Designing a minibinder for a sigma-70 family sigma factor

The target is a sigma-70 family RNA polymerase sigma factor from Bacillota.

Target sequence: MSLGSCSRTSAGKATHKTGATYMLWMYMAMLETAEQKDKIAYIYENYAGMMYHVAIGVVGEHYLAEDAVHETFLRLIRIIDEVEIDDAKKLKRFLVLLTHSKAVDAVRKLNKMKPTSDDELANHPTTENGPEDVALNAIAF

Starting binder sequence: MSRLLRFLISIFEYVEENPDFTEEQLERVARLMYRTFRRHGHSPEDEKVFEELMRRFRELIAERRAAAQ

All structures and binding outcomes described here are computed predictions, not measurements.

The starting binder serves as the parent, the design each candidate is made from and compared with. The first candidate, M33I, replaces a methionine in binder helix 2 that rests against target M26. Computed binding goes down sharply, and no reliable pose emerges. Isoleucine branches near the backbone and may lack the flexible reach this contact needs.

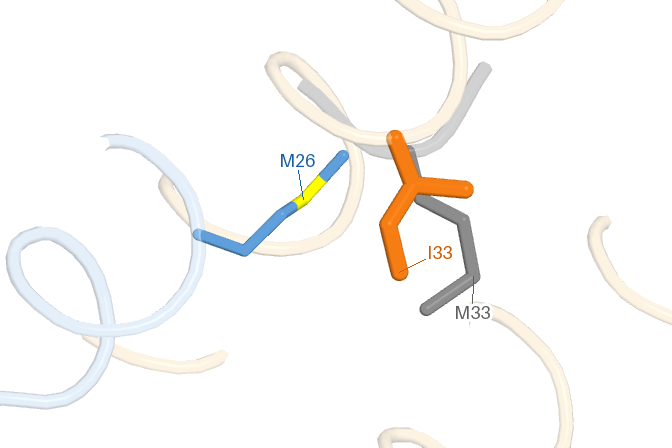
M33I beside target M26, with the old side chain gray, the new one orange and target residues blue. Here and below, any dashes link polar atoms that lie close in one sampled model; the text counts only contacts that most of the models share.

Y14W enlarges a helix 1 tyrosine that lies against target M30, L74 and I77. Computed binding falls steeply. The binder cannot be placed with confidence, perhaps because the double ring is too broad for this site.

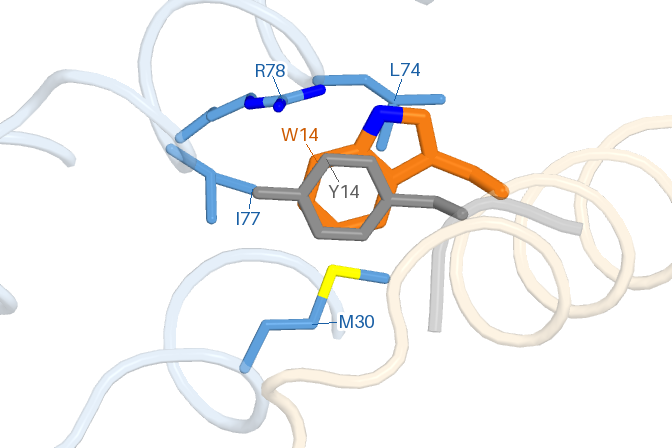
Y14W with target M30, L74, I77 and R78.

Also in helix 1, L4I reshapes a leucine touching target Y22. The result is a large drop in computed binding, with an uncertain pose. The two side chains are equal in size, so branching or isoleucine's weaker helix preference may be responsible.

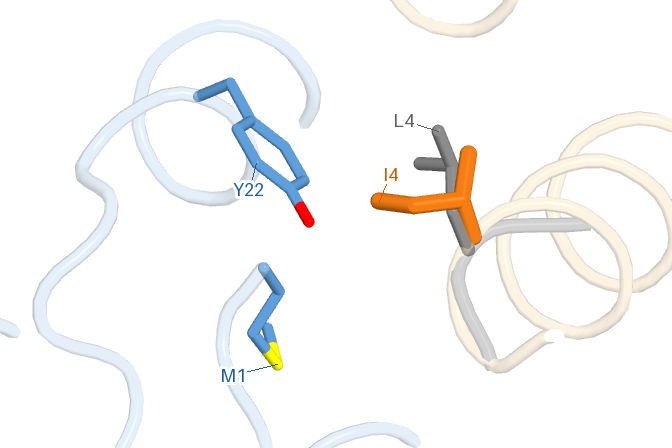
L4I overlaid on the parent's pose, with target M1 and Y22.

R28H changes a helix 2 arginine that only grazes target A29 and E32. Computed binding goes far down, and no convincing complex forms. Such light contacts hardly explain this, although the positive charge may help attract target E32.

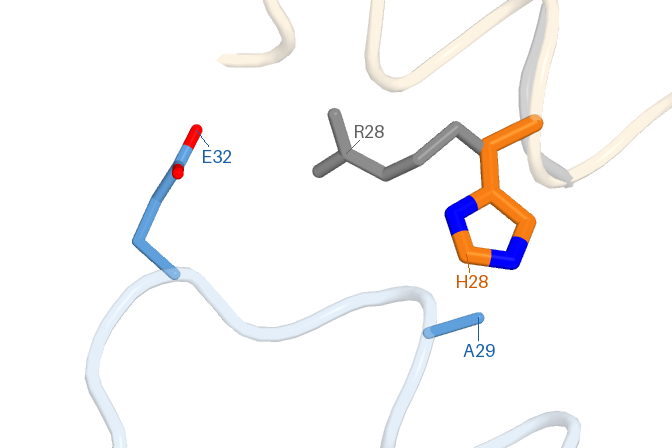
R28H overlaid on the parent's pose, with target A29 and E32.

L53A trims a helix 3 leucine that has no consistent target contact. Computed binding drops heavily and the pose becomes unreliable. The interface offers no explanation; the leucine may support the binder's own fold.

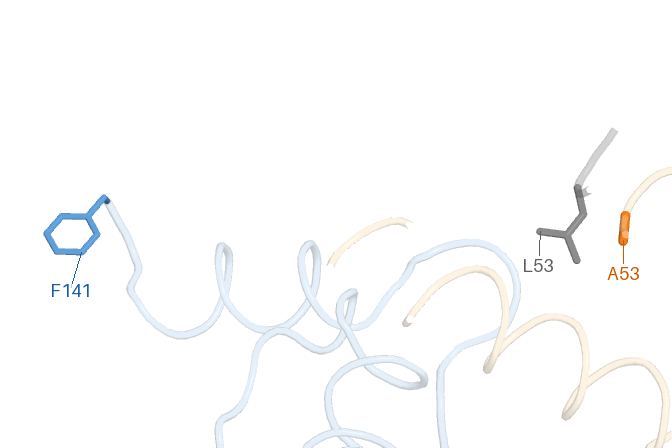
L53A with target F141.

F7V removes a helix 1 ring nestled against target M23, E66 and H70. This candidate falls far below the parent in computed binding. Valine still meets target M23 and H70 but misses E66, suggesting that it is too small to fill the site.

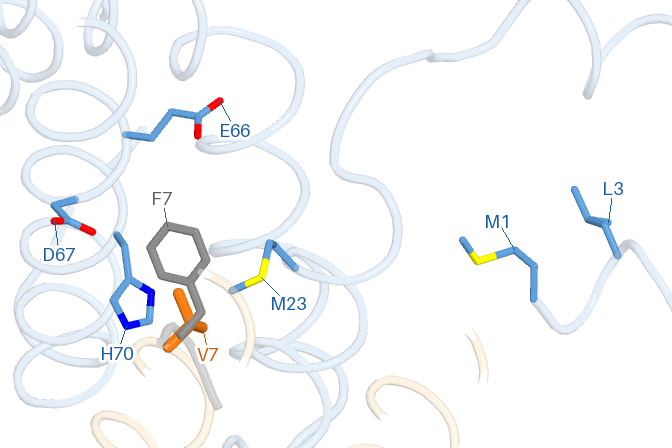
F7V with target residues including M23, E66 and H70.

In helix 3, R56M neutralizes an arginine with no lasting hold on the target. Computed binding goes down markedly, leaving the pose unresolved. Direct contacts do not account for the loss, which might involve the binder's charge balance.

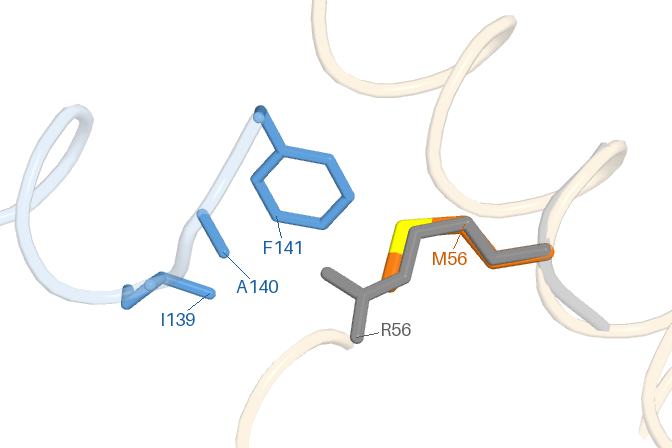
R56M overlaid on the parent's pose, with target I139, A140 and F141.

Y14L puts a smaller, aliphatic residue in place of the helix 1 tyrosine touching target M30, L74 and I77. A steep fall in computed binding follows, with no dependable pose. Since tryptophan also fares badly, the site probably requires tyrosine's shape or hydroxyl as well as hydrophobic surface.

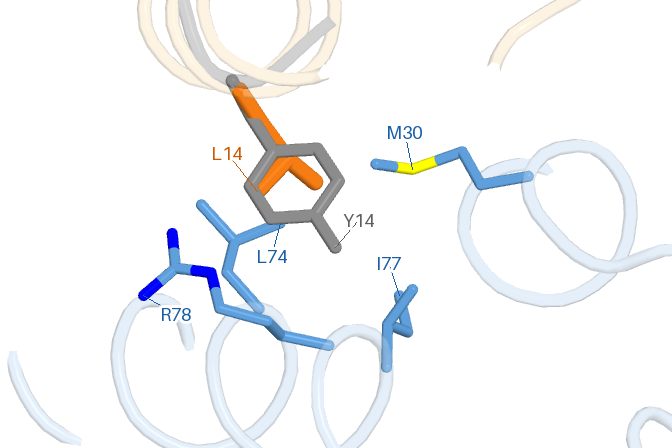
Y14L overlaid on the parent's pose, with target M30, L74, I77 and R78.

Q25Y replaces a helix 2 glutamine that leans on target E32 and hydrogen bonds to it. Computed binding goes down sharply, so the starting binder remains the parent. The candidate's placement is uncertain, possibly because a long, rigid ring crowds this target loop.

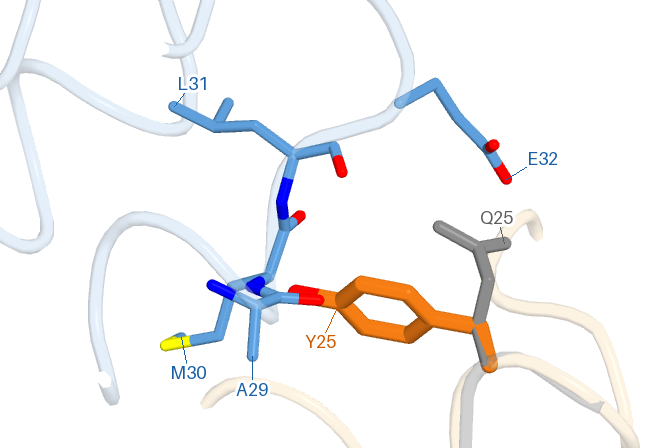
Q25Y overlaid on the parent's pose, with target A29, M30, L31 and E32.

R6H alters a helix 1 arginine that forms a salt bridge with target D67. Computed binding goes up greatly, and this candidate becomes the parent. Histidine both hydrogen bonds to target D67 and lies against it. Elsewhere, binder N18 gains a hydrogen bond to target R78, while binder F7 loses touch with target E66. A compact polar ring may suit the aspartate better than a long, mobile chain, which has more freedom to lose on binding.

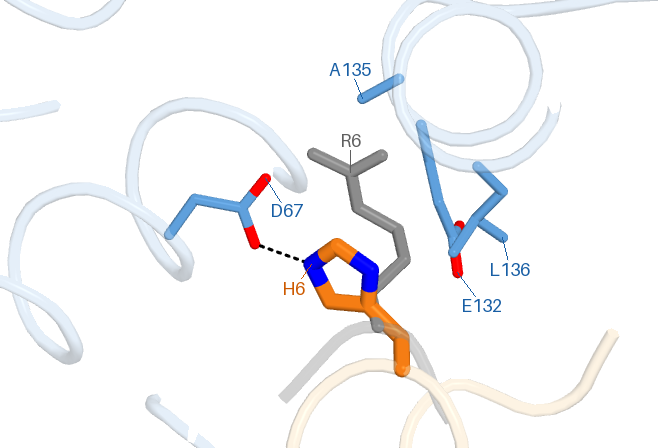
R6H with target D67, E132, A135 and L136.

With R6H in place, R28Y replaces the helix 2 arginine, which now forms a salt bridge with target E32 and sits near the like charge of target K37. Computed binding plunges, and no trustworthy pose remains. Any relief from repulsion seems outweighed by losing the salt bridge. Together with R28H, this suggests a need for a long, positive side chain.

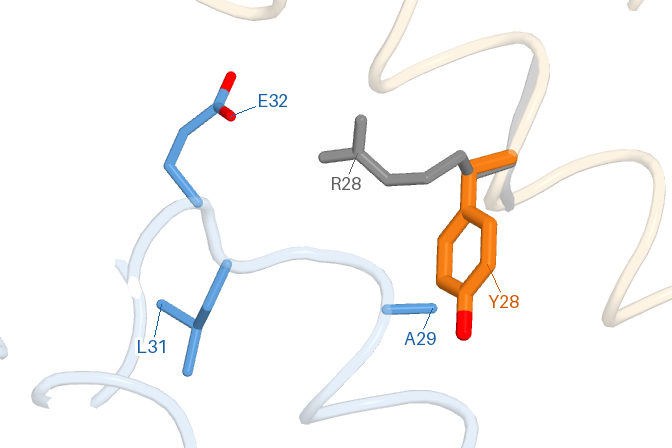
R28Y overlaid on the parent's pose, with target A29, L31 and E32.

R3E reverses the charge of a helix 1 arginine that rests on target Y63, hydrogen bonds to its backbone and forms salt bridges with target E66 and D67. Computed binding goes far down. The binder finds no clear position, plausibly because glutamate repels the acidic patch.

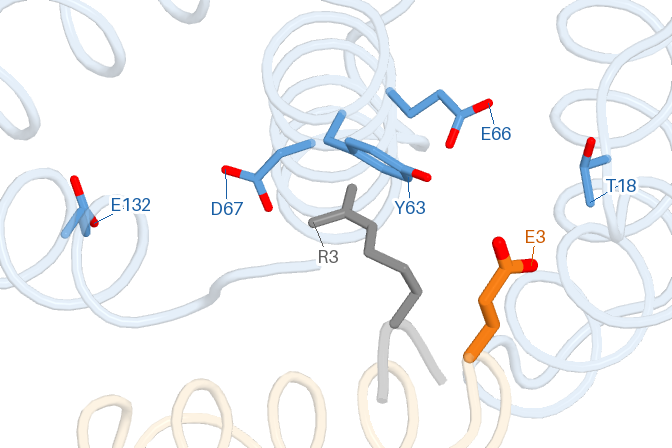
R3E with target residues including Y63, E66 and D67.

R3K keeps the charge of that same arginine, beside target Y63, E66 and D67, but changes its tip. The drop in computed binding is again large. The pose shifts, lysine engages only target E66, through packing and a salt bridge, and binder H6 no longer lies against target D67. Charge alone appears insufficient: arginine's broad guanidinium group can probably hold several partners in a way that lysine's amine cannot.

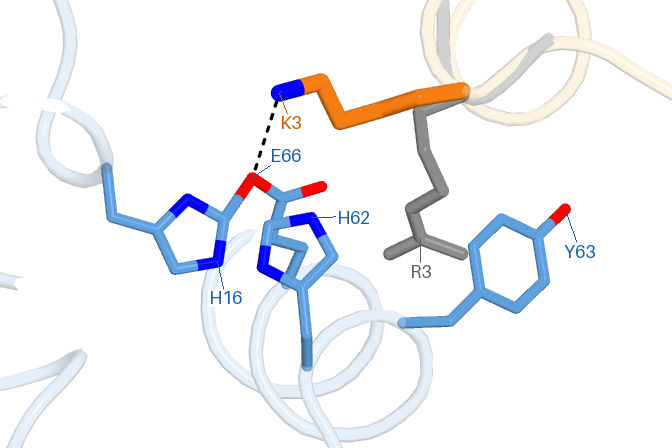
R3K with the parent overlaid on the new pose, showing target H16, H62, Y63 and E66.

F21Y adds a hydroxyl to a ring that touches target M30 from the loop between binder helices 1 and 2. Computed binding goes up, making R6H/F21Y the parent. Tyrosine preserves the packing and adds a hydrogen bond to the backbone of target M30. Binder F7 regains target E66, and binder Y14 gains contact with target I77 while moving its hydrogen bond from the backbone of target L74 to that of R78. Binder R28 is also no longer near target K37. The hydroxyl likely anchors the loop, though these other adjustments may contribute.

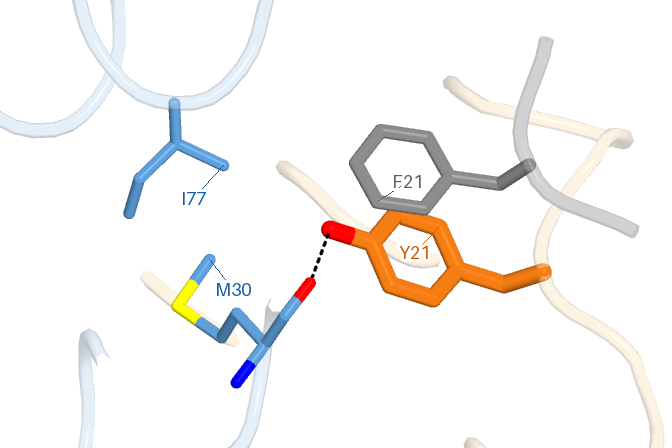
F21Y with target M30 and I77.

L32I moves the branch point of a helix 2 leucine lying against target W25 and M26. Computed binding stays about level, and the parent is kept. Isoleucine touches target M26 and A29, while binder V29 loses target A29. One hydrophobic arrangement apparently serves as well as the other.

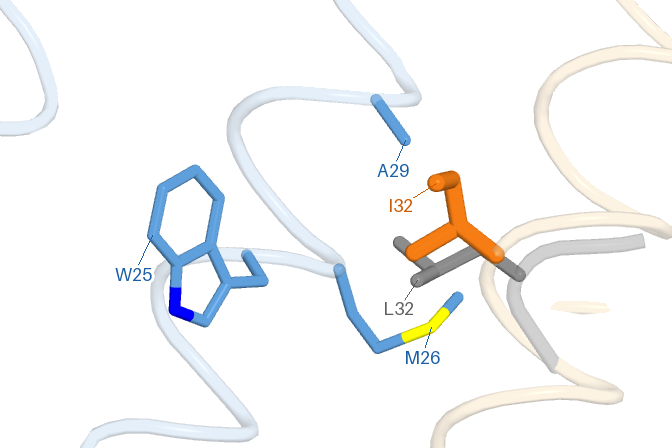
L32I with target W25, M26 and A29.

V49K introduces a charge in helix 3, where valine touches target F141. There is little change in computed binding, and the substitution is not retained. Lysine makes no persistent target contact, suggesting that the valine's contact contributes little.

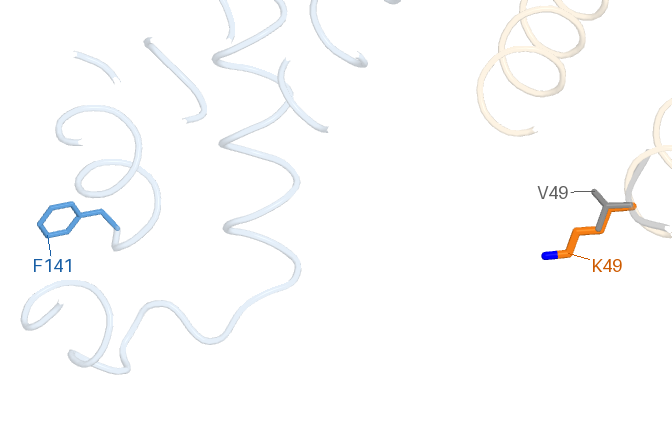
V49K with target F141.

Q25I removes the helix 2 amide that hydrogen bonds to target E32. Computed binding holds roughly steady, so the parent stands. Isoleucine rests against target E32, and binder R28 gains packing and a backbone hydrogen bond at target A29. Binder Y14 lets go of target I77 and R78 and bonds to the backbone of L74. These changes may balance out. The glutamine's hydrogen bond seems dispensable, which points to size or shape as the problem with Q25Y, although that candidate has a different parent.

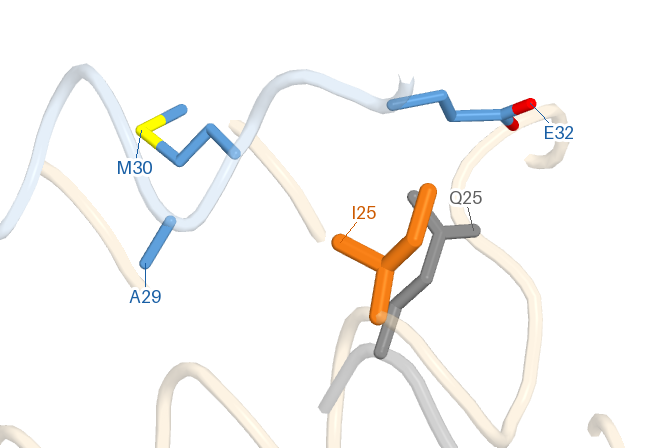
Q25I with target A29, M30 and E32.

N18L replaces a binder loop asparagine that has no regular target contact in this parent. Computed binding is essentially unchanged, and asparagine stays. Leucine settles against target R78, but binder Y14 loses its own packing there while gaining a hydrogen bond to the backbone of target L74, so the exchange is probably even.

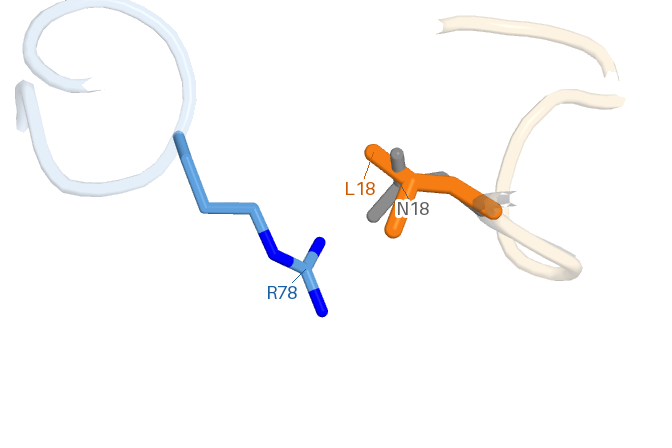
N18L with target R78.

V49W puts a large aromatic residue in place of the helix 3 valine next to target F141. Computed binding scarcely moves, and the parent is retained. Like lysine, tryptophan finds no stable partner on the target, again implying a peripheral position.

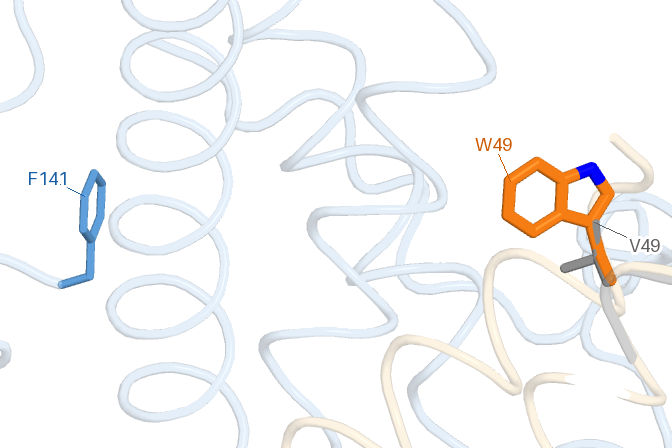
V49W with target F141.

The best design overall is R6H/F21Y, with computed binding far above that of the starting binder and a confidently predicted interface.

Final binder sequence: MSRLLHFLISIFEYVEENPDYTEEQLERVARLMYRTFRRHGHSPEDEKVFEELMRRFRELIAERRAAAQ

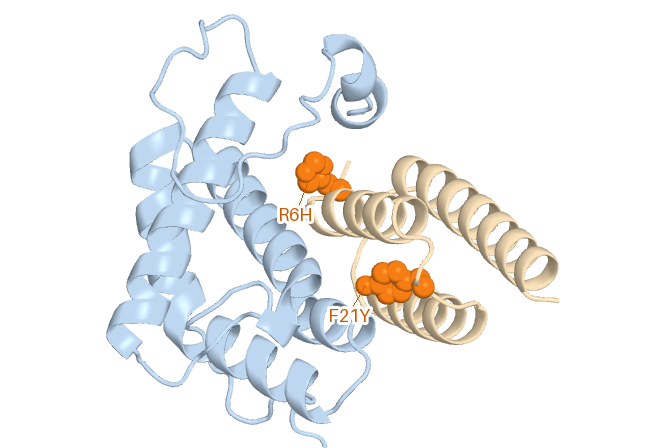
The final complex, with the target pale blue, the binder pale orange and the R6H/F21Y side chains as orange spheres.

The predictions favor a binder that meets the target's acidic E66 and D67 with arginine at position 3 and histidine at position 6, and pairs target E32 with arginine at position 28. They also favor closely fitted rings: binder F7 against target M23, E66 and H70, binder Y14 against target M30, L74, I77 and R78, and binder Y21 bonded to the backbone of target M30. Binder I11, V29 and M33 supply hydrophobic cover around target M26 and M30, though of these only M33 is tested by substitution.

Binder positions 18, 32 and 49 tolerate the substitutions tried, and position 25 accepts isoleucine, all without a predicted gain. The predictions disfavor lysine or glutamate at binder position 3, rings at 25 or 28, a small residue at 7, tryptophan or leucine at 14, and isoleucine at 4 or 33. They also favor keeping binder L53 and R56, even though neither steadily touches the target.